# Tuning a nanobody against a DUF1934 protein, swap by swap

The surface this nanobody covers is built mostly from β-strands, which offer leucines, methionines and aromatic rings alongside several acidic side chains. It belongs to a DUF1934 domain-containing protein from Bacillota.

Target sequence: MEGNVKVHVESRTRLPDMEDVLHFRGSGTLERTPSGWQLRYQARSDEDGSLMTSELWLEDCGCVTLRSGNSYRMRLDPAAPTALHLPTEEGVLALDVAAHELLWELEQEEQGHITLDYSLHMGQTPVSALTVRLELYQE

Starting nanobody: EVQLVESGGGLVQPGGSLRLSCAASGGTKSISITGWFRQAPGKEREFVAAINRKKGKTAYADSVKGRFTISADNSKNTAYLQMNSLKPEDTAVYYCAKISDGVFYDWGQGTLVTVSS

The two are predicted to dock like this:
Amino acid sequence: MEGNVKVHVESRTRLPDMEDVLHFRGSGTLERTPSGWQLRYQARSDEDGSLMTSELWLEDCGCVTLRSGNSYRMRLDPAAPTALHLPTEEGVLALDVAAHELLWELEQEEQGHITLDYSLHMGQTPVSALTVRLELYQE
Amino acid sequence: EVQLVESGGGLVQPGGSLRLSCAASGGTKSISITGWFRQAPGKEREFVAAINRKKGKTAYADSVKGRFTISADNSKNTAYLQMNSLKPEDTAVYYCAKISDGVFYDWGQGTLVTVSS
């Protein structure tokens, strides 16, 4: 599956005793690279119409790099925790990123699936757990 | 770009109350959860409370349950943290943050709360 795609995104965020689900719909491009796949897309929230621009690098080794617009860039590694660094007025805030399950099926011609399951921690304090599901459709 | 401004910090005696505000300005994003965190000198930043602004669901750290109440006024794009029965161990800089794309992003600059006799 390569070229122009429609993208449906379900992003589920969990905290202790609460969760929220956001849905985005949009379009982008999917490319096969020497080491995996690259997805670039823009999508709008069903809930309030806000725009998300995102890029995913899906490595054949099982790691994922996610860039969310100009806001942040995050590496997901199922073998080891990684760090997300956010600038603040007090310097750089580091969040620990624990990847749990990173799966994709993109070889089919008509439909593709990506699932990213990970959690964010501030030191030992859990901040959130996320499950992001993308469905891709060949245009 | 979204900017967050915390306010309402100050000096208060043990047993007192304060109300913190987290006002957002700038563009609209898919923001459903706003959180409060705090950091005492020499300690890690820790979770205090969160609210899902659209559904009204709340969560609290055990150390503040029953004493702190988080709320939101969506017409003003503002979240509030009502802090009652304050203790010296509540002394910290309090930060708010909003989730964007599943990550707590758009952190404020912090507001200092000091609880002492």
């Amino acid at each position: 599956m390569e070229g122009n795609v429609k993208v449906h995104v379900e992003s589920r965020t969990r905290l202790p005793d609460m969760e929220d689900v956001l849905h985005f719909r949009g379009s982008g491009t999917l490319e096969r690279t020497p080491s995996g796949w690259q997805l670039r897309y823009q999508a709008r929230s069903d809930e309030d119409g806000s725009l998300m621009t995102s890029e995913l690098w899906l490595e054949d080794c099982g790691c994922v790099t996610l860039r969310s617009g100009n806001s942040y860039r995050m590496r997901l590694d199922p073998a080891a925790p990684t760090a997300l660094h956010l600038p603040t007025e007090e310097g750089v805030l580091a969040l620990d990123v624990a990847a749990h399950e990173l799966l994709w099926e993109l070889e089919q011609e008509e439909q593709g699936h990506i699932t990213l399951d990970y959690s964010l921690h501030m030191g030992q304090t859990p901040v959130s757990a996320l499950t992001v599901r993308l469905e891709l459709y060949q245009e | 770009e979204v900017q967050l401004v915390e306010s309402g910090g100050g000096l208060v005696q043990p047993g007192g109350s304060l109300r913190l505000s987290c006002a957002a300005s700038g563009g609209t994003k898919s923001i459903s959860i706003t959180g409060w965190f705090r950091q005492a000198p020499g300690k890690e930043r820790e979770f205090v409370a969160a609210i899902n602004r659209k559904k009204g669901k709340t969560a609290y750290a055990d150390s503040v349950k029953g004493r702190f109440t988080i709320s939101a006024d969506n017409s003003k794009n503002t979240a509030y943290l009502q802090m009652n029965s304050l203790k010296p161990e509540d002394t910290a800089v309090y930060y708010c943050a909003k989730i964007s794309d599943g990550v707590f992003y758009d952190w404020g600059q912090g507001t200092l709360v000091t609880v002492s006799s």

All structures and outcomes here come from a prediction model, and real binding may differ.

Each step alters the best design so far, called the parent. Swaps are always in the nanobody, either in its binding loops (CDR1, CDR2 and CDR3) or their flanks, and the partners they contact belong to the target. Numbering runs sequentially along each chain, not by an antibody scheme.

## 1. Two lysines in CDR2

Problem: What happens when Lys54 goes to Tyr and Lys57 to Ser?

Solution: The ranking holds about level, and the parent stays. Lys54 only grazes the target's Glu47, whereas Tyr54 rests on Asp48. Ser57 gives up the lysine's hydrogen bond to the Asp17 backbone and most of its contact with Met18. Gain and loss may cancel, or neither may matter much.

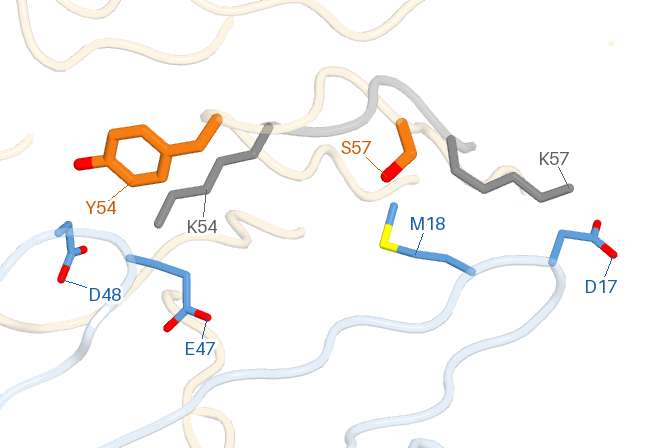
Lys54 to Tyr and Lys57 to Ser near Asp17, Met18, Glu47 and Asp48, with old side chains gray, new ones orange and target residues blue. The close-ups each come from a single predicted structure, whose polar contacts are dashed; some don't hold up in repeat predictions, and the text doesn't count them.

## 2. A pair of isoleucines

Problem: How do Ser30 to Ile in CDR1 and Gly102 to Ile in CDR3 fare?

Solution: The pair ranks worse and is dropped. In the parent, Ser30 lies against the target's Phe24 and hydrogen-bonds through its backbone to Ser50, while Gly102 skims Thr13, Leu120, Ser128 and Leu130. The variant cannot be placed reliably. A branched side chain may crowd the glycine's spot, but either swap could be responsible.

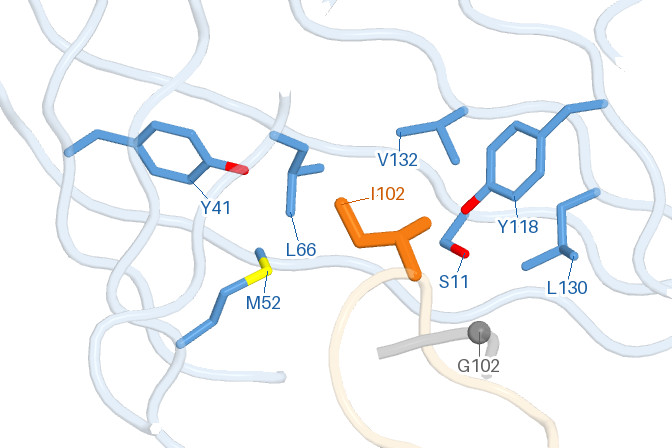
Gly102 to Ile, with target residues including Ser11, Tyr41, Met52 and Tyr118.

## 3. The isoleucines of CDR1

Problem: What about Ile31 to Thr together with Ile33 to Lys?

Solution: This ranks far worse, with no dependable pose, and is discarded. The parent's Ile31 hardly reaches the target's Asp48, but Ile33 nestles against Leu15, Met18 and Asp20. Putting a charge into that largely greasy contact is the likelier cost.

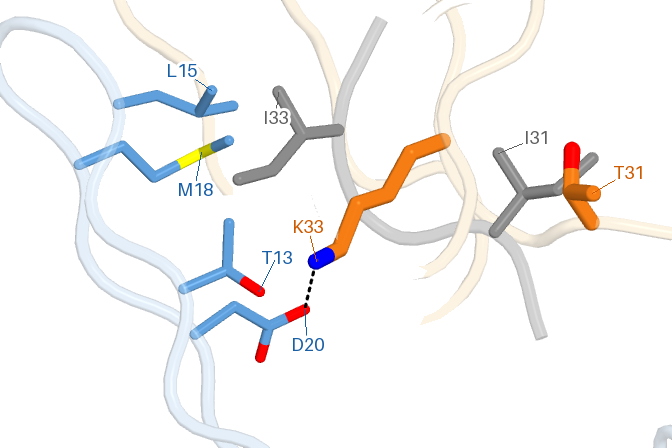
Ile31 to Thr and Ile33 to Lys, with the target's Thr13, Leu15, Met18 and Asp20.

## 4. Position 31

Problem: What does Ile31 to Ser do alone?

Solution: It is predicted to stabilize the complex, and becomes the parent. Both side chains merely brush the target's Asp48, so contacts do not explain the gain. Serine may simply suit a position where a hydrophobic group has little to bury against.

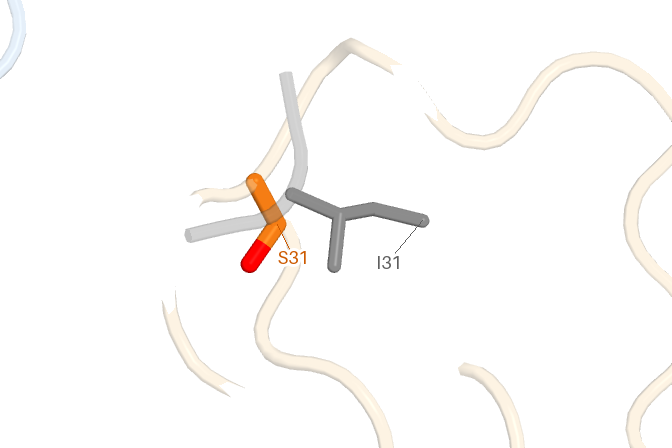
Ile31 to Ser, with no target residue close enough to draw.

## 5. Arginine in CDR2

Problem: How does the design respond to Asn52 to Arg?

Solution: It ranks worse, so Asn52 stays. The asparagine's hydrogen bond to the target's Asp20 becomes a salt bridge, which looks attractive locally. Elsewhere, nanobody Lys54 gains a bond to the Glu47 backbone, but framework residues Tyr95 and Trp107 lose their holds on Glu90 and Thr88. Accommodating the long arginine may disturb the wider fit.

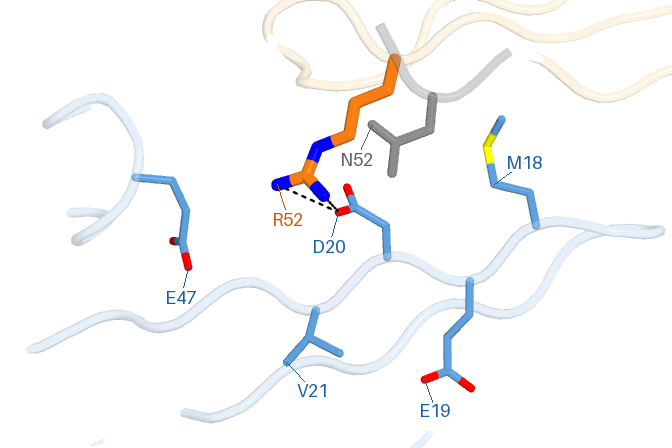
Asn52 to Arg beside the target's Met18, Glu19, Asp20, Val21 and Glu47.

## 6. Positions 29 and 103

Problem: What follows from Lys29 to Ile in CDR1 and Val103 to Ile in CDR3?

Solution: The variant ranks worse and is set aside. Ile103 keeps the valine's contacts with the target's Tyr72 and Leu120 and adds Met74 and Leu84. Position 29 stays marginal, but loses a light touch on Ser50 and its positive charge near Asp48. That loss might outweigh the extra packing, though the swaps are not separated.

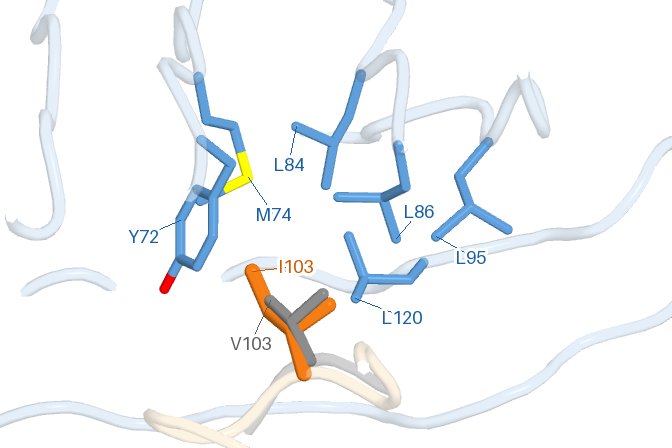
Val103 to Ile among target residues including Tyr72, Met74, Leu84 and Leu120.

## 7. Positions 52 and 105

Problem: Where do Asn52 to Ser and, in CDR3, Tyr105 to Lys leave the design?

Solution: Its rank is essentially unchanged, and the parent stands. Ser52 trades the hydrogen bond to the target's Asp20 for contact with Met18. Lys105 still meets Ser71 but loses the tyrosine's contact with Tyr72. Neither original side chain seems indispensable.

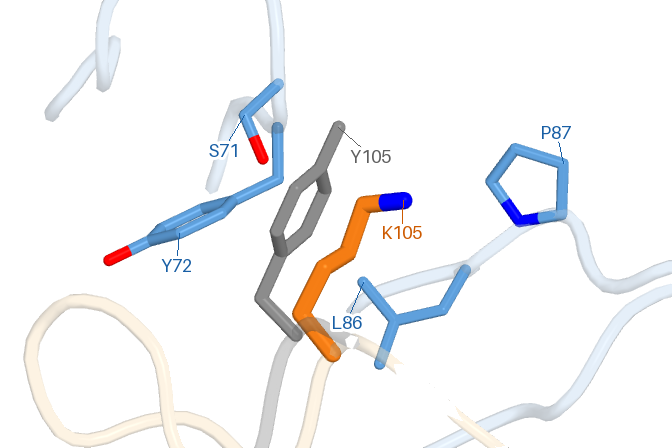
Tyr105 to Lys near the target's Ser71, Tyr72, Leu86 and Pro87.

## 8. The middle of CDR3

Problem: What is the effect of Asp101 to Val with Phe104 to Leu?

Solution: A large destabilization is predicted, and neither swap is kept. In the parent, Asp101 touches the target's Met52 and hydrogen-bonds to Ser68, while Phe104 leans on Leu15 and Val127. The variant has no trustworthy pose. Valine cannot make that side-chain bond and leucine offers less surface than a ring, so both may contribute.

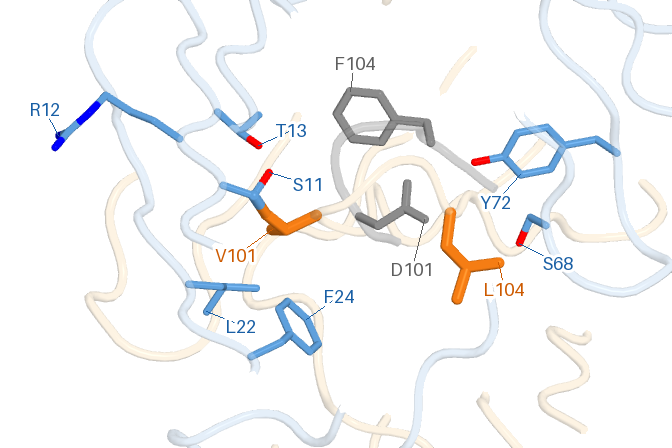
Asp101 to Val and Phe104 to Leu, with target residues including Thr13, Phe24, Ser68 and Tyr72.

## 9. Two aromatic rings

Problem: How do Ile33 to Tyr and, in CDR2, Ala59 to Trp turn out?

Solution: They rank far worse and are rejected. Both original residues touch the target's Met18, with Ile33 also meeting Leu15 and Asp20. The model finds no convincing placement for the variant, perhaps because the rings overfill this space.

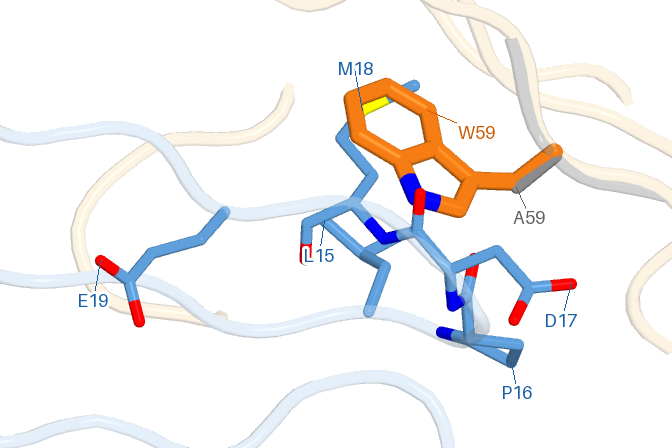
Ala59 to Trp, laid onto the earlier design's pose, beside the target's Leu15 through Glu19.

## 10. Positions 103 and 105

Problem: What comes of pairing Val103 to Ile with Tyr105 to Pro?

Solution: The design ranks better and becomes the parent. The pose shifts: position 103 leaves the target's Tyr72 and Leu120 for Met52 and Leu66, and its backbone hydrogen-bonds to Tyr118. Position 105 moves from Ser71 and Tyr72 onto Leu120.

Nanobody Ser32 and Arg45 gain backbone hydrogen bonds with Asp20 and Thr125, while Lys65 loses a salt bridge to Asp17. Proline restricts the backbone and may favor this new seating. Ile103 also appeared in step 6, so any benefit from it may depend on its partner swap.

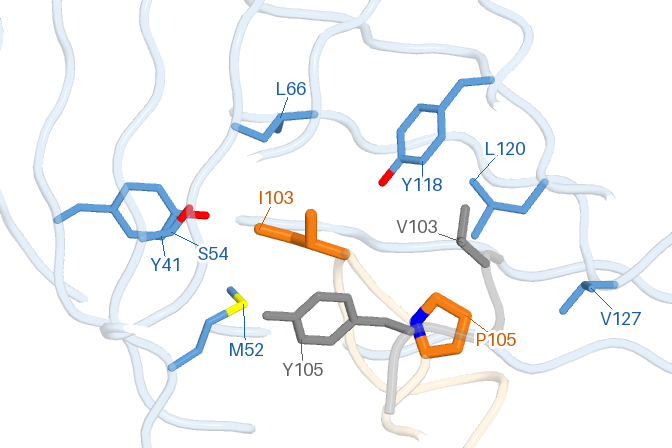
Val103 to Ile and Tyr105 to Pro, with the old binder laid onto the new pose, near target residues including Met52, Leu66, Tyr118 and Leu120.

## 11. Two serines

Problem: What happens with Ser30 to Arg in CDR1 and Ser100 to Asp in CDR3?

Solution: Together they are predicted to stabilize the complex, and both carry forward. Ser30 makes only glancing contacts in this pose. Arg30 stretches along the target's Phe24 and Ser45, hydrogen-bonds to Ser50 and the Leu51 backbone, and bonds through its own backbone to Asp48.

Asp100 still touches Thr13 and Asp20, but replaces a hydrogen bond to Asp20 with an awkward meeting of negative charges. Arginine therefore looks like the source of the gain, although it is never tested alone.

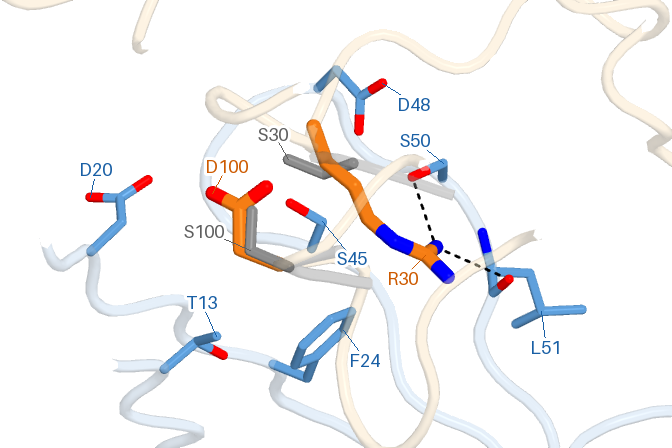
Ser30 to Arg and Ser100 to Asp, with target residues including Asp20, Phe24, Asp48 and Ser50.

## 12. Position 102

Problem: What does Gly102 to Phe do by itself?

Solution: It ranks far worse, and glycine stays. The ring reaches the target's Val9, Ser11, Phe24, Met52 and Val132, but the glycine's backbone hydrogen bond to Ser11 disappears. So do the bonds from nanobody Ile103 to Tyr118 and from Gln109 to Glu90. The added bulk seems to push CDR3 out of place.

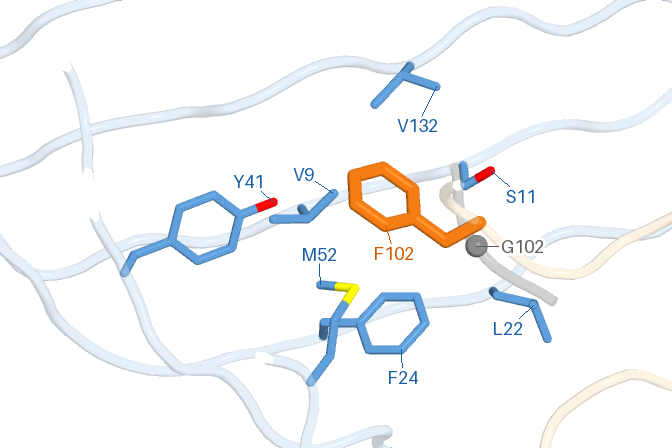
Gly102 to Phe among target residues including Val9, Ser11, Phe24 and Met52.

## 13. Positions 32 and 102

Problem: What if Ser32 to Gly in CDR1 accompanies Gly102 to Phe?

Solution: The variant ranks far below the parent and is dropped. Gly32 loses the serine's hydrogen bond to the target's Asp20. Phe102 trades the backbone bond to Ser11 for one to Tyr118, and nanobody Arg30 lets go of Ser45 and its bond to Ser50. Given step 12, the ring could be enough to explain this.

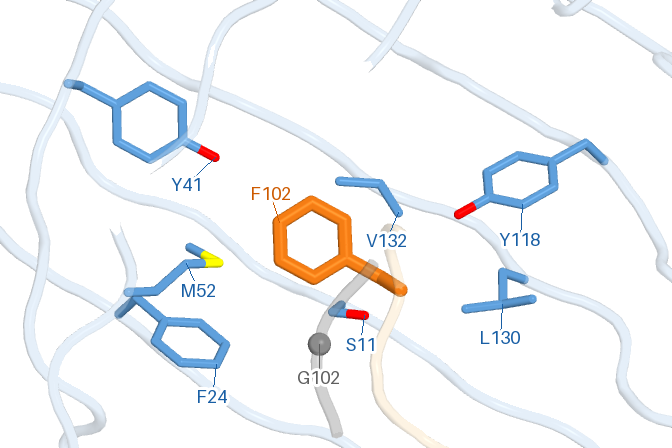
Gly102 to Phe, with target residues including Ser11, Phe24, Met52 and Tyr118.

## 14. Positions 32 and 52

Problem: How does Ser32 to Gly combine with Asn52 to Arg?

Solution: The combination is predicted to destabilize the complex, so the parent remains. Gly32 hydrogen-bonds to the target's Asp20 through its backbone, replacing the serine's bond. Arg52 touches Asp20 and bonds to the Glu19 backbone, where asparagine had little contact. However, nanobody Arg30 slips off Phe24 and Ser45, which may cost more.

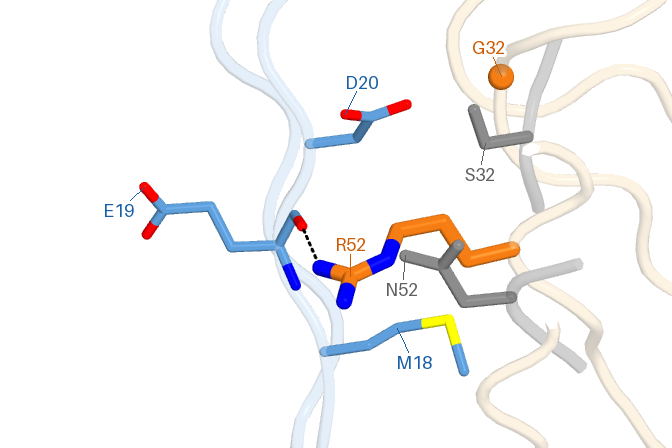
Ser32 to Gly and Asn52 to Arg near the target's Met18, Glu19 and Asp20.

## 15. Positions 52 and 102

Problem: And Asn52 to Arg alongside Gly102 to Phe?

Solution: This ranks far worse and is not kept. Arg52 forms a salt bridge with the target's Asp20, and Phe102 meets Val9, Met52 and Val132. Yet the backbone bond to Ser11 goes, and nanobody Arg30 again leaves Phe24 and Ser45. Each swap has ranked worse alone, and pairing them offers no rescue.

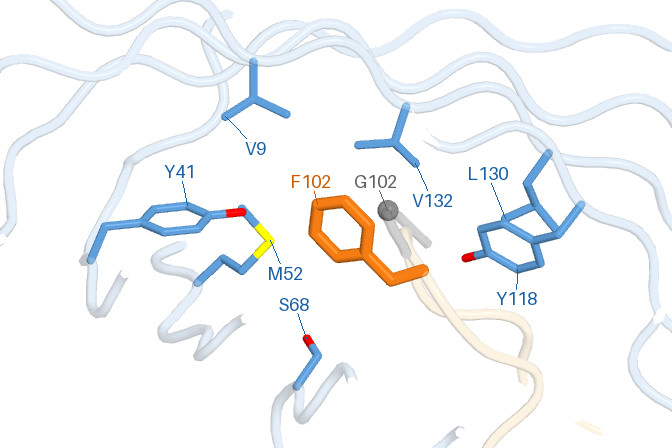
Gly102 to Phe, with target residues including Val9, Met52, Tyr118 and Val132.

## 16. Two amides

Problem: What results from Ser32 to Gln and Phe104 to Asn?

Solution: The model predicts a much less stable complex, and both swaps are discarded. Gln32 loses the hydrogen bond to the target's Asp20. Phe104, which now rests on Ser68, Tyr72 and Met74, gives way to an asparagine that keeps only Tyr72 and Met74. A small polar group is probably a poor match for these hydrophobic partners, though the lost bond may also count.

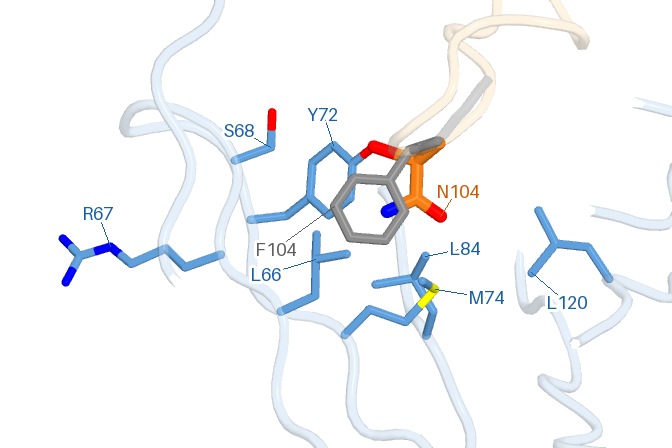
Phe104 to Asn near target residues including Ser68, Tyr72 and Met74.

## 17. Positions 52 and 54

Problem: How do Asn52 to Arg and Lys54 to Leu work out?

Solution: They rank far worse, leaving the parent in place. Arg52 gains a bond to the target's Glu19 backbone, but Leu54 forfeits the lysine's salt bridge with Glu47 and finds no lasting partner. Nanobody Lys29 and Arg30 also lose hydrogen bonds. Lys54 may matter more now than in step 1, when it had no salt bridge to lose.

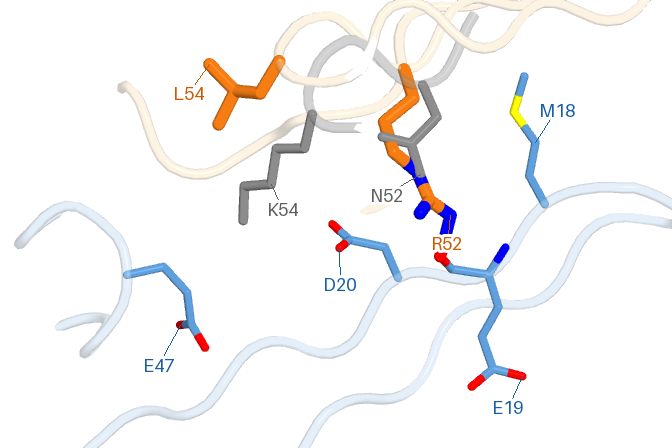
Asn52 to Arg and Lys54 to Leu, with the target's Met18, Glu19, Asp20 and Glu47.

## 18. Position 99

Problem: What does Ile99 to His do at the start of CDR3?

Solution: It ranks worse, and isoleucine stays. His99 abandons the target's Leu15 for Thr13 and Leu130 and hydrogen-bonds to Ser128. Other hydrogen bonds appear and the repulsion at nanobody Asp100 eases, but Arg30 loses its backbone bond to Asp48. The contacts give no clear explanation, though the hydrophobic touch on Leu15 may be worth more than these polar gains.

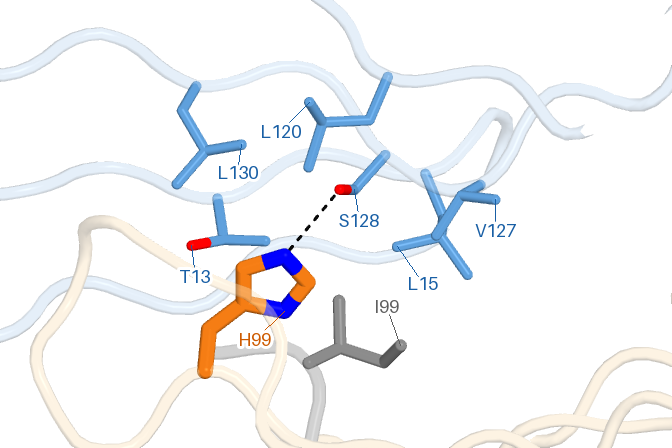
Ile99 to His near target residues including Thr13, Leu15, Ser128 and Leu130.

## What this target wants

The best design comes from step 11. It ranks far better than the start, has a confidently predicted interface, and carries Ser30 to Arg, Ile31 to Ser, Ser100 to Asp, Val103 to Ile and Tyr105 to Pro.

Final nanobody: EVQLVESGGGLVQPGGSLRLSCAASGGTKRSSITGWFRQAPGKEREFVAAINRKKGKTAYADSVKGRFTISADNSKNTAYLQMNSLKPEDTAVYYCAKIDDGIFPDWGQGTLVTVSS

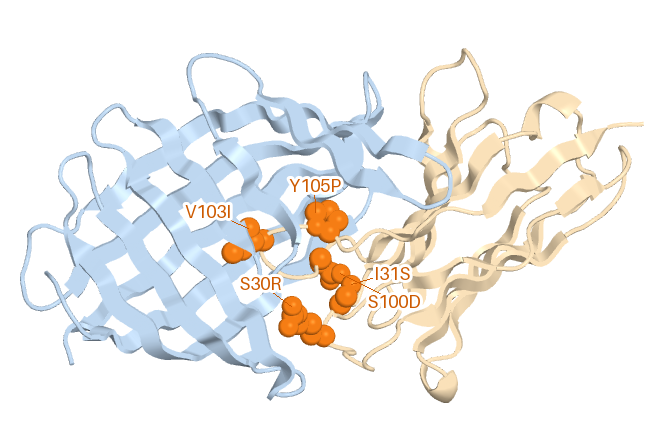
The whole final complex, with the target pale blue, the nanobody pale orange and side chains that differ from the start as orange spheres.

In CDR3, the predictions favor glycine at 102, its backbone bonded to the target's Ser11, followed by a hydrophobic run: Ile103 on Met52, Phe104 on Tyr72 and Met74, and Pro105 on Leu120. Ile99 covers Leu15. The nanobody's framework, never varied here, extends the interface, with Phe37 and Trp107 against the target's Met122 and Val127.

In CDR1, they favor a long hydrogen-bonding arginine at 30, small polar residues at 31 and 32, and an aliphatic Ile33 against the target's Leu15 and Met18. In CDR2, they favor a modest side chain at 52 and a lysine at 54 facing Glu47. Nanobody Asp100 comes with a winning pair, but its value beside the target's Asp20 is unproven.

The clearest things to avoid are bulk at nanobody position 102 and arginine at 52. Paired swaps also warn against a charge or ring at 33, and against shrinking Phe104. On this target, a new local contact is often predicted to come at the expense of the fit elsewhere.